The target was the Type VII secretion system (Wss) protein ESAT-6 from Streptomyces.

Target sequence: MTHSDGDHFGNITGNLFSRVQNATGGDVYVGAPTQDPTALELQRLIAELQQLLTQYATVLPDADGLRDDTEQLGAQLQRDRPNPSVVRGLLDSLTAGAGSVTAVLTAVRSLASFVSGLL

Starting minibinder sequence: KEKEKEKAELLKKRRKLRNKAIDLFEDLLAKLGKDGDGEDIEDKIPPDELNDLFDKVFKKLDEYVEEEKSDEDIIKELIDEFKDFLEKIKKS

Every structure and every verdict on binding here came from computation, not from measurement.

## Step 1: Asp55 to Glu

The first substitution lengthened Asp55, in the binder's helix 2, to Glu. The starting design had no reliable placement on the target, so the aspartate had no assignable partners. The change was predicted to be neutral, and the starting design remained the incumbent, the best so far. Glu55 formed a salt bridge with target Arg88, but that plausible charge pair brought no overall gain.

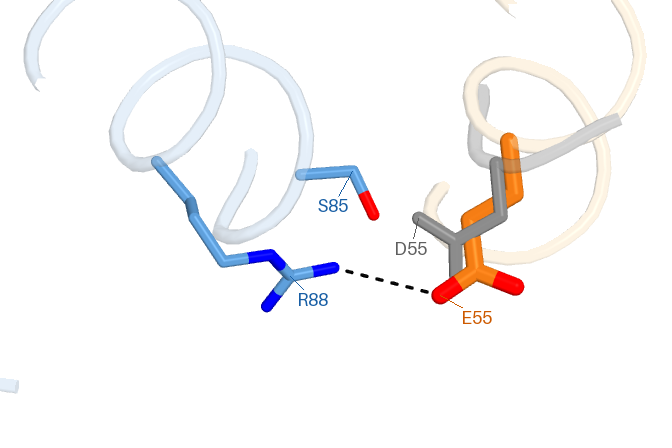
Binder Asp55 to Glu with target Ser85 and Arg88, showing the old side chain in gray, the new one in orange and target residues in blue. These views use one predicted model apiece and draw its polar contacts as dashes; some don't hold up in repeat predictions, and the text doesn't count them.

## Step 2: Asn51 to Asp

Binder Asn51, also in helix 2 and also without defined contacts, became Asp. This too was predicted to be neutral and was not kept. Asp51 hydrogen-bonded to target Ser85 through both backbone and side chain and paired with target Arg88. Again, an acid reaching that arginine was not enough.

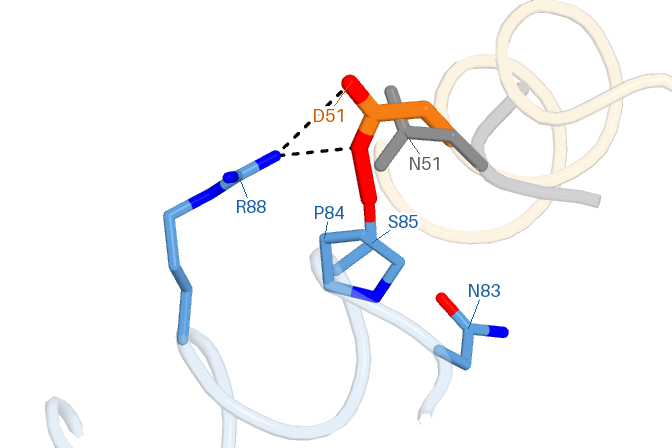
Binder Asn51 to Asp, with target Asn83, Pro84, Ser85 and Arg88.

## Step 3: Glu42 to Ser

In the binder's loop, Glu42, whose partners were unknown, was shortened to an uncharged Ser. The predicted effect was neutral, leaving the incumbent unchanged. The variant could not be placed with confidence either, so there were no contacts to interpret.

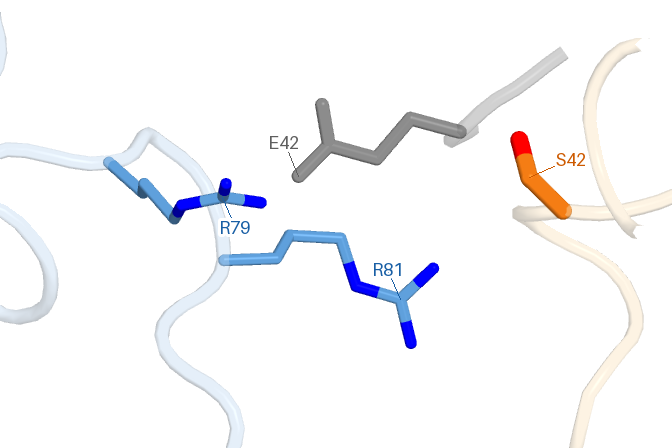
Binder Glu42 to Ser, with target Arg79 and Arg81.

## Step 4: Arg15 to Tyr

Arg15, in the binder's helix 1, had no established contacts when it was exchanged for Tyr. The substitution was predicted to be deleterious and was discarded. A flexible, positive side chain had given way to an aromatic ring, but with neither design reliably positioned, the structures could not explain the cost.

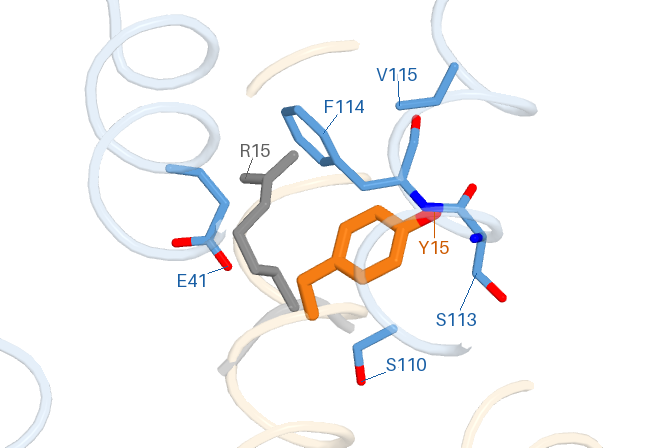
Binder Arg15 to Tyr, with the old binder laid onto the new pose and target Glu41, Ser110, Ser113, Phe114 and Val115 drawn.

## Step 5: Asp43 to Lys and Leu50 to Tyr

Two binder residues without defined partners changed together: loop Asp43 to Lys and helix 2 Leu50 to Tyr. The pair was predicted to be beneficial, and this design became the incumbent.

The backbone of Lys43 hydrogen-bonded to target Arg81, while Tyr50 rested against target Asn83 and bonded to it through its own backbone. Together they may have helped seat the binder on this target loop, though neither substitution could be credited alone.

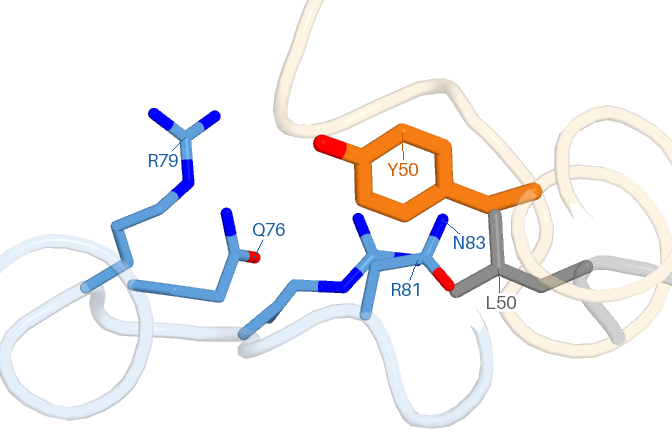
Binder Leu50 to Tyr, with target Gln76, Arg79, Arg81 and Asn83.

## Step 6: Ile45 to Asn

Binder Ile45, a loop residue whose backbone hydrogen-bonded to target Arg81, was changed to Asn. The result was predicted to be strongly deleterious, and Ile stayed. The variant no longer had a dependable binding position. Asn has the same backbone groups as Ile, so the hydrophobic side chain may have mattered indirectly, by holding the loop in a shape that presented its backbone to the target.

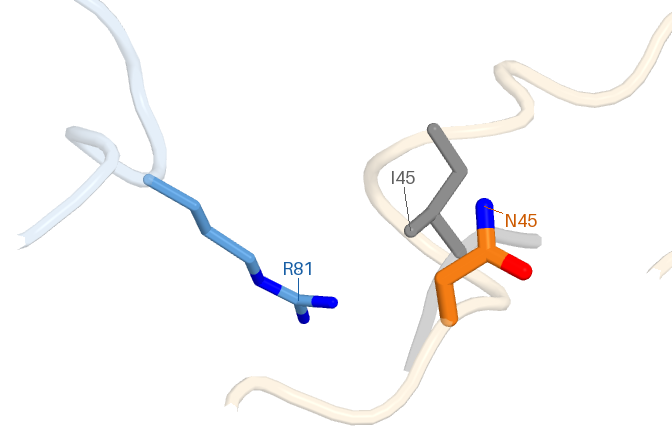
Binder Ile45 to Asn, with target Arg81.

## Step 7: Pro47 to Glu

Pro47, in the binder's helix 2, lay against target Arg81 and was replaced by Glu. This was predicted to be neutral, so the incumbent stood. Glu47 only grazed the arginine and formed no salt bridge despite its opposite charge. The proline's contact apparently contributed little.

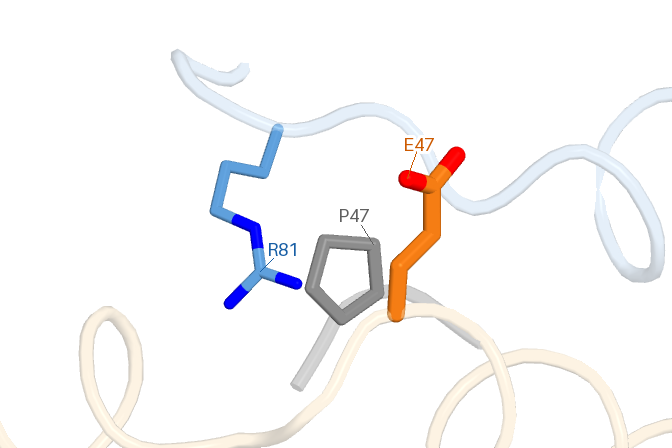
Binder Pro47 to Glu, with target Arg81.

## Step 8: Lys12 to Ile and Tyr50 to Gln

Binder Lys12, which touched target Asp62 from helix 1, became Ile, and binder Tyr50, the partner of target Asn83, became Gln. The combination was predicted to be strongly deleterious and was rejected. No trustworthy placement remained. Removing a positive charge near an aspartate and removing a ring from the target loop were both plausible causes, which this step could not separate.

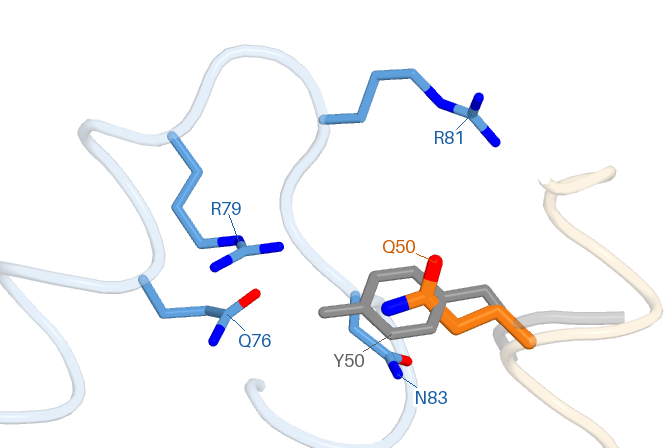
Binder Tyr50 to Gln, with target Gln76, Arg79, Arg81 and Asn83.

## Step 9: Asp23 to Glu and Tyr50 to Trp

Asp23, in the binder's helix 1, hydrogen-bonded to target Gln72 and was lengthened to Glu. Alongside it, binder Tyr50, lying on target Asn83, became Trp. Together they were predicted to be deleterious, and neither was carried forward.

Locally, little was lost: Glu23 kept the bond to Gln72, and Trp50 kept both Asn83 contacts while adding packing against target Arg81. Elsewhere, however, binder Arg15 lost its contact with target Leu66 and its bond to the backbone of target Ser93. One or both larger side chains may have disturbed the fit of helix 1.

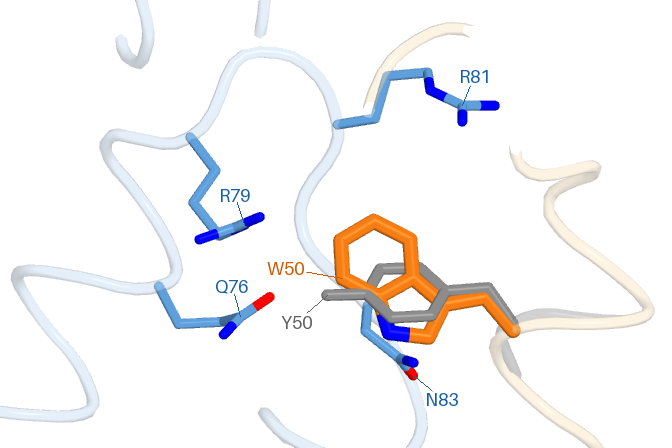
Binder Tyr50 to Trp, with target Gln76, Arg79, Arg81 and Asn83.

## Step 10: Asp55 to Asn

In the incumbent, binder Asp55 hydrogen-bonded to target Ser85. Changing it to Asn was predicted to be neutral, and Asp was retained. Asn55 made the same bond, suggesting that a polar group sufficed here and the negative charge was dispensable.

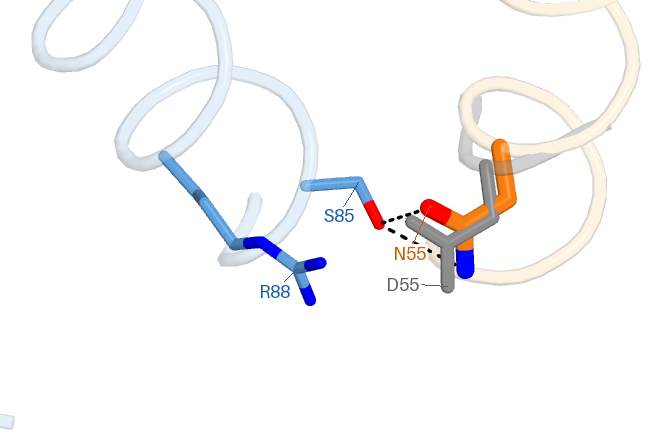
Binder Asp55 to Asn, with target Ser85 and Arg88.

## Step 11: Phe54 to Met

Phe54, in the binder's helix 2, sat against target Asn83 and Val86 and was exchanged for Met. The substitution was predicted to be deleterious and was dropped. Met54 touched the same residues, so the contacts alone did not explain the result. A broad, rigid ring may have filled the space better than a flexible chain.

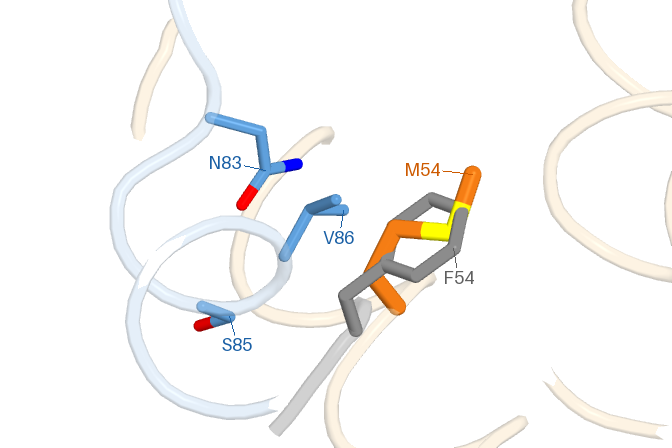
Binder Phe54 to Met, with target Asn83, Ser85 and Val86.

## Step 12: Arg15 to Ala and Lys44 to Tyr

Binder Arg15 became Ala, and Lys44, in the binder's loop, became Tyr. The arginine had formed salt bridges with target Asp62 and Asp69, lain along target Gly65, Leu66 and Asp69, and hydrogen-bonded to the backbone and side chain of target Ser93. The lysine had brushed target Arg81.

This pair was predicted to be strongly deleterious, and the incumbent held. The variant could not be reliably positioned. Losing the arginine was the likelier cause, since Ala offers neither its reach nor its charge and Tyr had also fared poorly there in step 4. A contribution from Tyr44 could not be excluded.

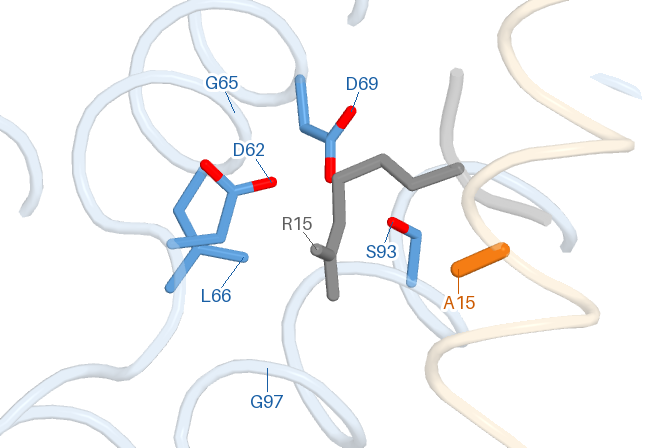
Binder Arg15 to Ala, with target Asp62, Gly65, Leu66, Asp69, Ser93 and Gly97.

## Step 13: Arg18 to Met

Arg18, in the binder's helix 1, made glancing contact with target Gly89 and Ser93 and was replaced by Met. The change was predicted to be strongly beneficial and joined Lys43 and Tyr50 in a new incumbent.

Met18 settled against target Gly89, Leu90 and Ser93, while binder Asn19 gained packing against target Asp68 and a hydrogen bond to target Gln72. A glycine beside a leucine leaves a shallow, largely nonpolar patch on a helix. Met probably covered it without the cost of burying a charge, letting helix 1 fit more closely.

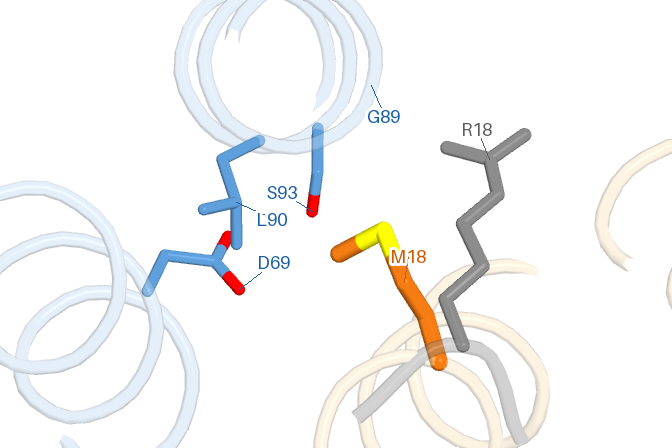
Binder Arg18 to Met, with target Asp69, Gly89, Leu90 and Ser93.

## Step 14: Leu29 to Ile and Tyr50 to Leu

Binder Leu29, which just reached target Arg79 from helix 1, became Ile, and binder Tyr50 reverted to Leu. By now the tyrosine hydrogen-bonded to Arg79 in addition to its contacts with target Asn83. The predicted effect was strongly deleterious, so both substitutions were discarded.

Ile29 had no consistent target partner, and Leu50 kept only the packing against Asn83. Binder Arg15 lost its bond to the backbone of target Ser93, and binder Asn19 lost both recent gains. Leu lacks the tyrosine's ring and hydroxyl, which could explain the decline, but Ile, less suited to helices than Leu, may also have contributed.

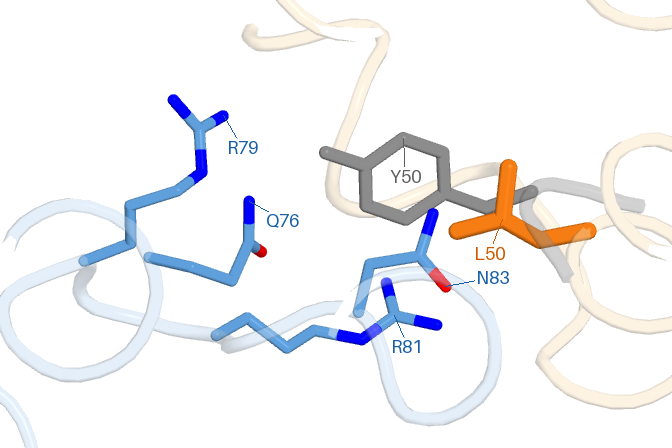
Binder Tyr50 to Leu, with target Gln76, Arg79, Arg81 and Asn83.

## Step 15: Leu29 to Phe and Phe54 to Ser

Binder Leu29, lightly touching target Arg79, was enlarged to Phe, while binder Phe54, resting on target Val86, was reduced to Ser. The pair was predicted to be strongly deleterious and was not adopted.

The binder moved on the target. Phe29 lay along target Arg81, Pro82, Asn83 and Pro84, and Ser54 hydrogen-bonded to target Ser85. Other contacts appeared, including binder Leu11 with target Pro61, but binder Lys12 lost its packing against target Asp62, as did binder Arg15 against target Leu66 and Asp69. The new contacts apparently did not make up for the arrangement they displaced, and either substitution could have driven the move.

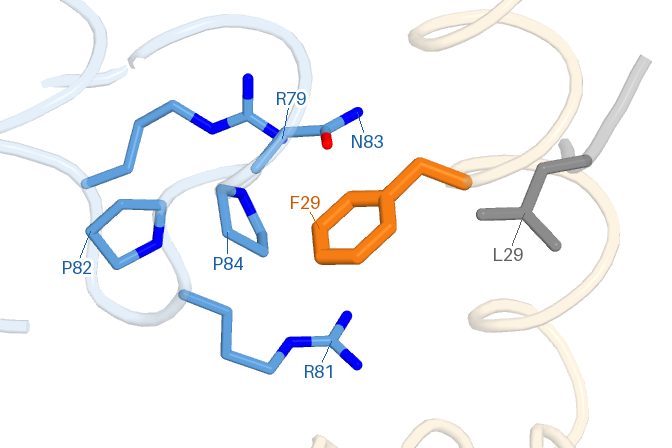
Binder Leu29 to Phe, with the old binder laid onto the new pose and target Arg79, Arg81, Pro82, Asn83 and Pro84 drawn.

## Step 16: Phe54 to Met

Binder Phe54, in contact with target Val86, was again changed to Met, this time with Met18 present. Here the substitution was predicted to be strongly deleterious, and Phe remained. Met54 still touched Val86, but binder Asn19 lost its contacts with target Asp68 and Gln72. The ring may have supported the close fit gained in step 13, leaving more to lose than in step 11.

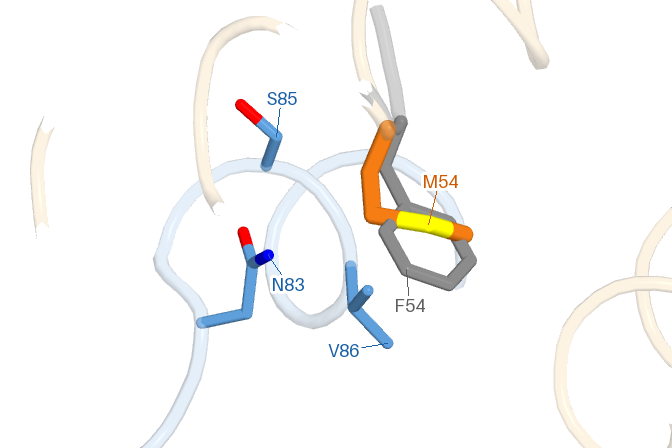
Binder Phe54 to Met, shown with target Asn83, Ser85 and Val86.

## Step 17: Glu26 to Tyr

Glu26, in the binder's helix 1, formed a salt bridge with target Arg79 and was replaced by Tyr. This was predicted to be beneficial, and the variant took over as the incumbent.

Tyr26 hydrogen-bonded to target Gln76 and lay against both Gln76 and Arg79. Binder Tyr50 also gained packing against target Arg81 and a hydrogen bond to its backbone. Exposed salt bridges often contribute little because water competes for both charges. A ring that covered the long side chains of Gln and Arg, while still offering a hydroxyl, probably gave more in return.

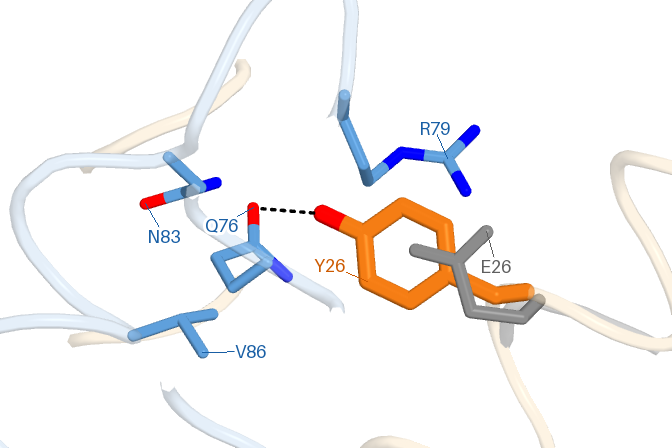
Binder Glu26 to Tyr, with target Gln76, Arg79, Asn83 and Val86.

## Step 18: Ile45 to Tyr and Phe58 to Thr

Binder Ile45, bonded through its backbone to target Arg81, became Tyr. Binder Phe58, which covered target Val86 and Gly89 from helix 2, became Thr. The combination was predicted to be strongly deleterious and was set aside.

Tyr45 only skimmed Arg81, and Thr58 made no lasting target contact. Binder Met18 came away from target Gly89 and Leu90, and binder Asn19 from target Asp68. A distorted loop, a gap in the hydrophobic cluster, or both could have been responsible.

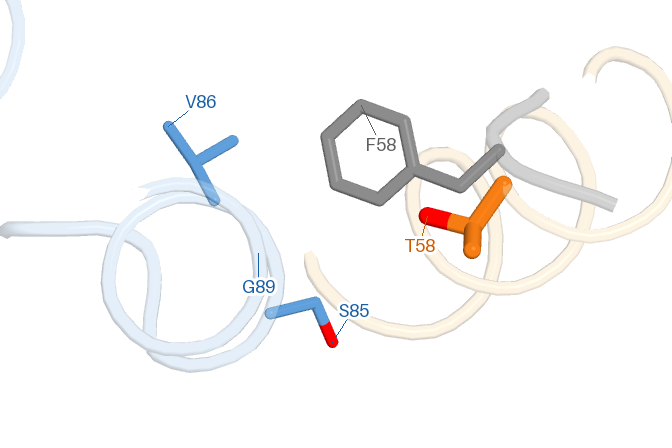
Binder Phe58 to Thr, with target Ser85, Val86 and Gly89.

## Step 19: Ile22 to Asp

Ile22, in the binder's helix 1, sat against target Gln72, Val86 and Leu90 and was changed to Asp. The substitution was predicted to be strongly deleterious, so the incumbent was kept.

The binder shifted, and Asp22, still touching Val86, hydrogen-bonded to target Gln76 and Asn83 and paired with target Arg79. Binder Lys12 and Arg14 gained salt bridges with target Asp62 and Asp92, respectively, but binder Arg15 lost its own with Asp62. The charged side chain was probably ill suited to the nonpolar patch and found polar partners at the expense of the overall fit.

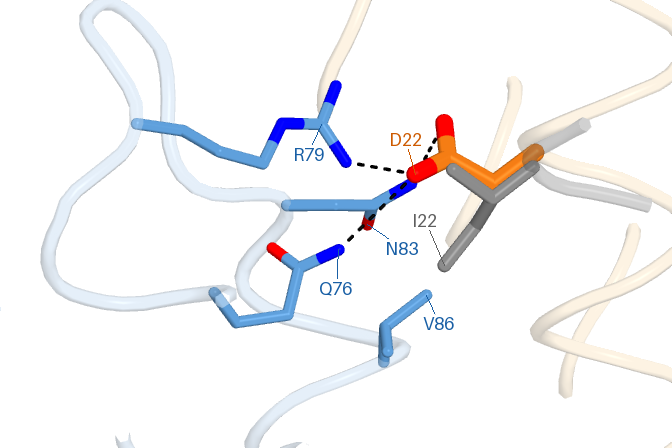
Binder Ile22 to Asp, with the old binder laid onto the new pose and target Gln76, Arg79, Asn83 and Val86 drawn.

## The final design

The best design was the incumbent from step 17, carrying Arg18 to Met, Glu26 to Tyr, Asp43 to Lys and Leu50 to Tyr. Together these were predicted to be strongly beneficial relative to the start, and the interface was modelled with confidence.

Final sequence: KEKEKEKAELLKKRRKLMNKAIDLFYDLLAKLGKDGDGEDIEKKIPPDEYNDLFDKVFKKLDEYVEEEKSDEDIIKELIDEFKDFLEKIKKS

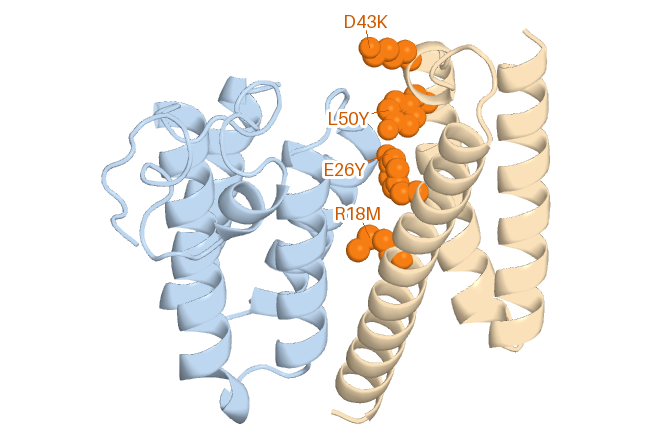
The whole final complex, with the target in pale blue, the binder in pale orange and side chains that differ from the start as orange spheres.

## What the predictions favored

The predictions favored a hydrophobic center over target Val86, Gly89 and Leu90, supplied by binder Met18, Ile22, Phe54 and Phe58. Single substitutions supported Met over Arg at 18, Ile over Asp at 22 and Phe over Met at 54. The case for a ring at 58 rested on its contacts and a paired change.

Around that center, they favored Arg at binder position 15, bridging target Asp62 and Asp69, and Tyr at 26, covering target Gln76 and Arg79. Polar binder residues Asn19 and Asp23 supplied hydrogen bonds to target Gln72. At the target's Arg81 and Asn83 loop, the preferred binder residues were Ile45, probably for loop shape, and Tyr50, although position 50 was never changed alone. Binder positions 47 and 55 tolerated the substitutions tried, as did 42 and 51 in the starting design.

The changes to avoid, on these predictions, were placing charge in the nonpolar center, giving up its aromatic rings, and replacing binder Arg15, Ile45 or Tyr50. Added salt bridges did not by themselves signal an improvement. The beneficial single substitutions improved local packing while also bringing other binder residues into closer contact with the target.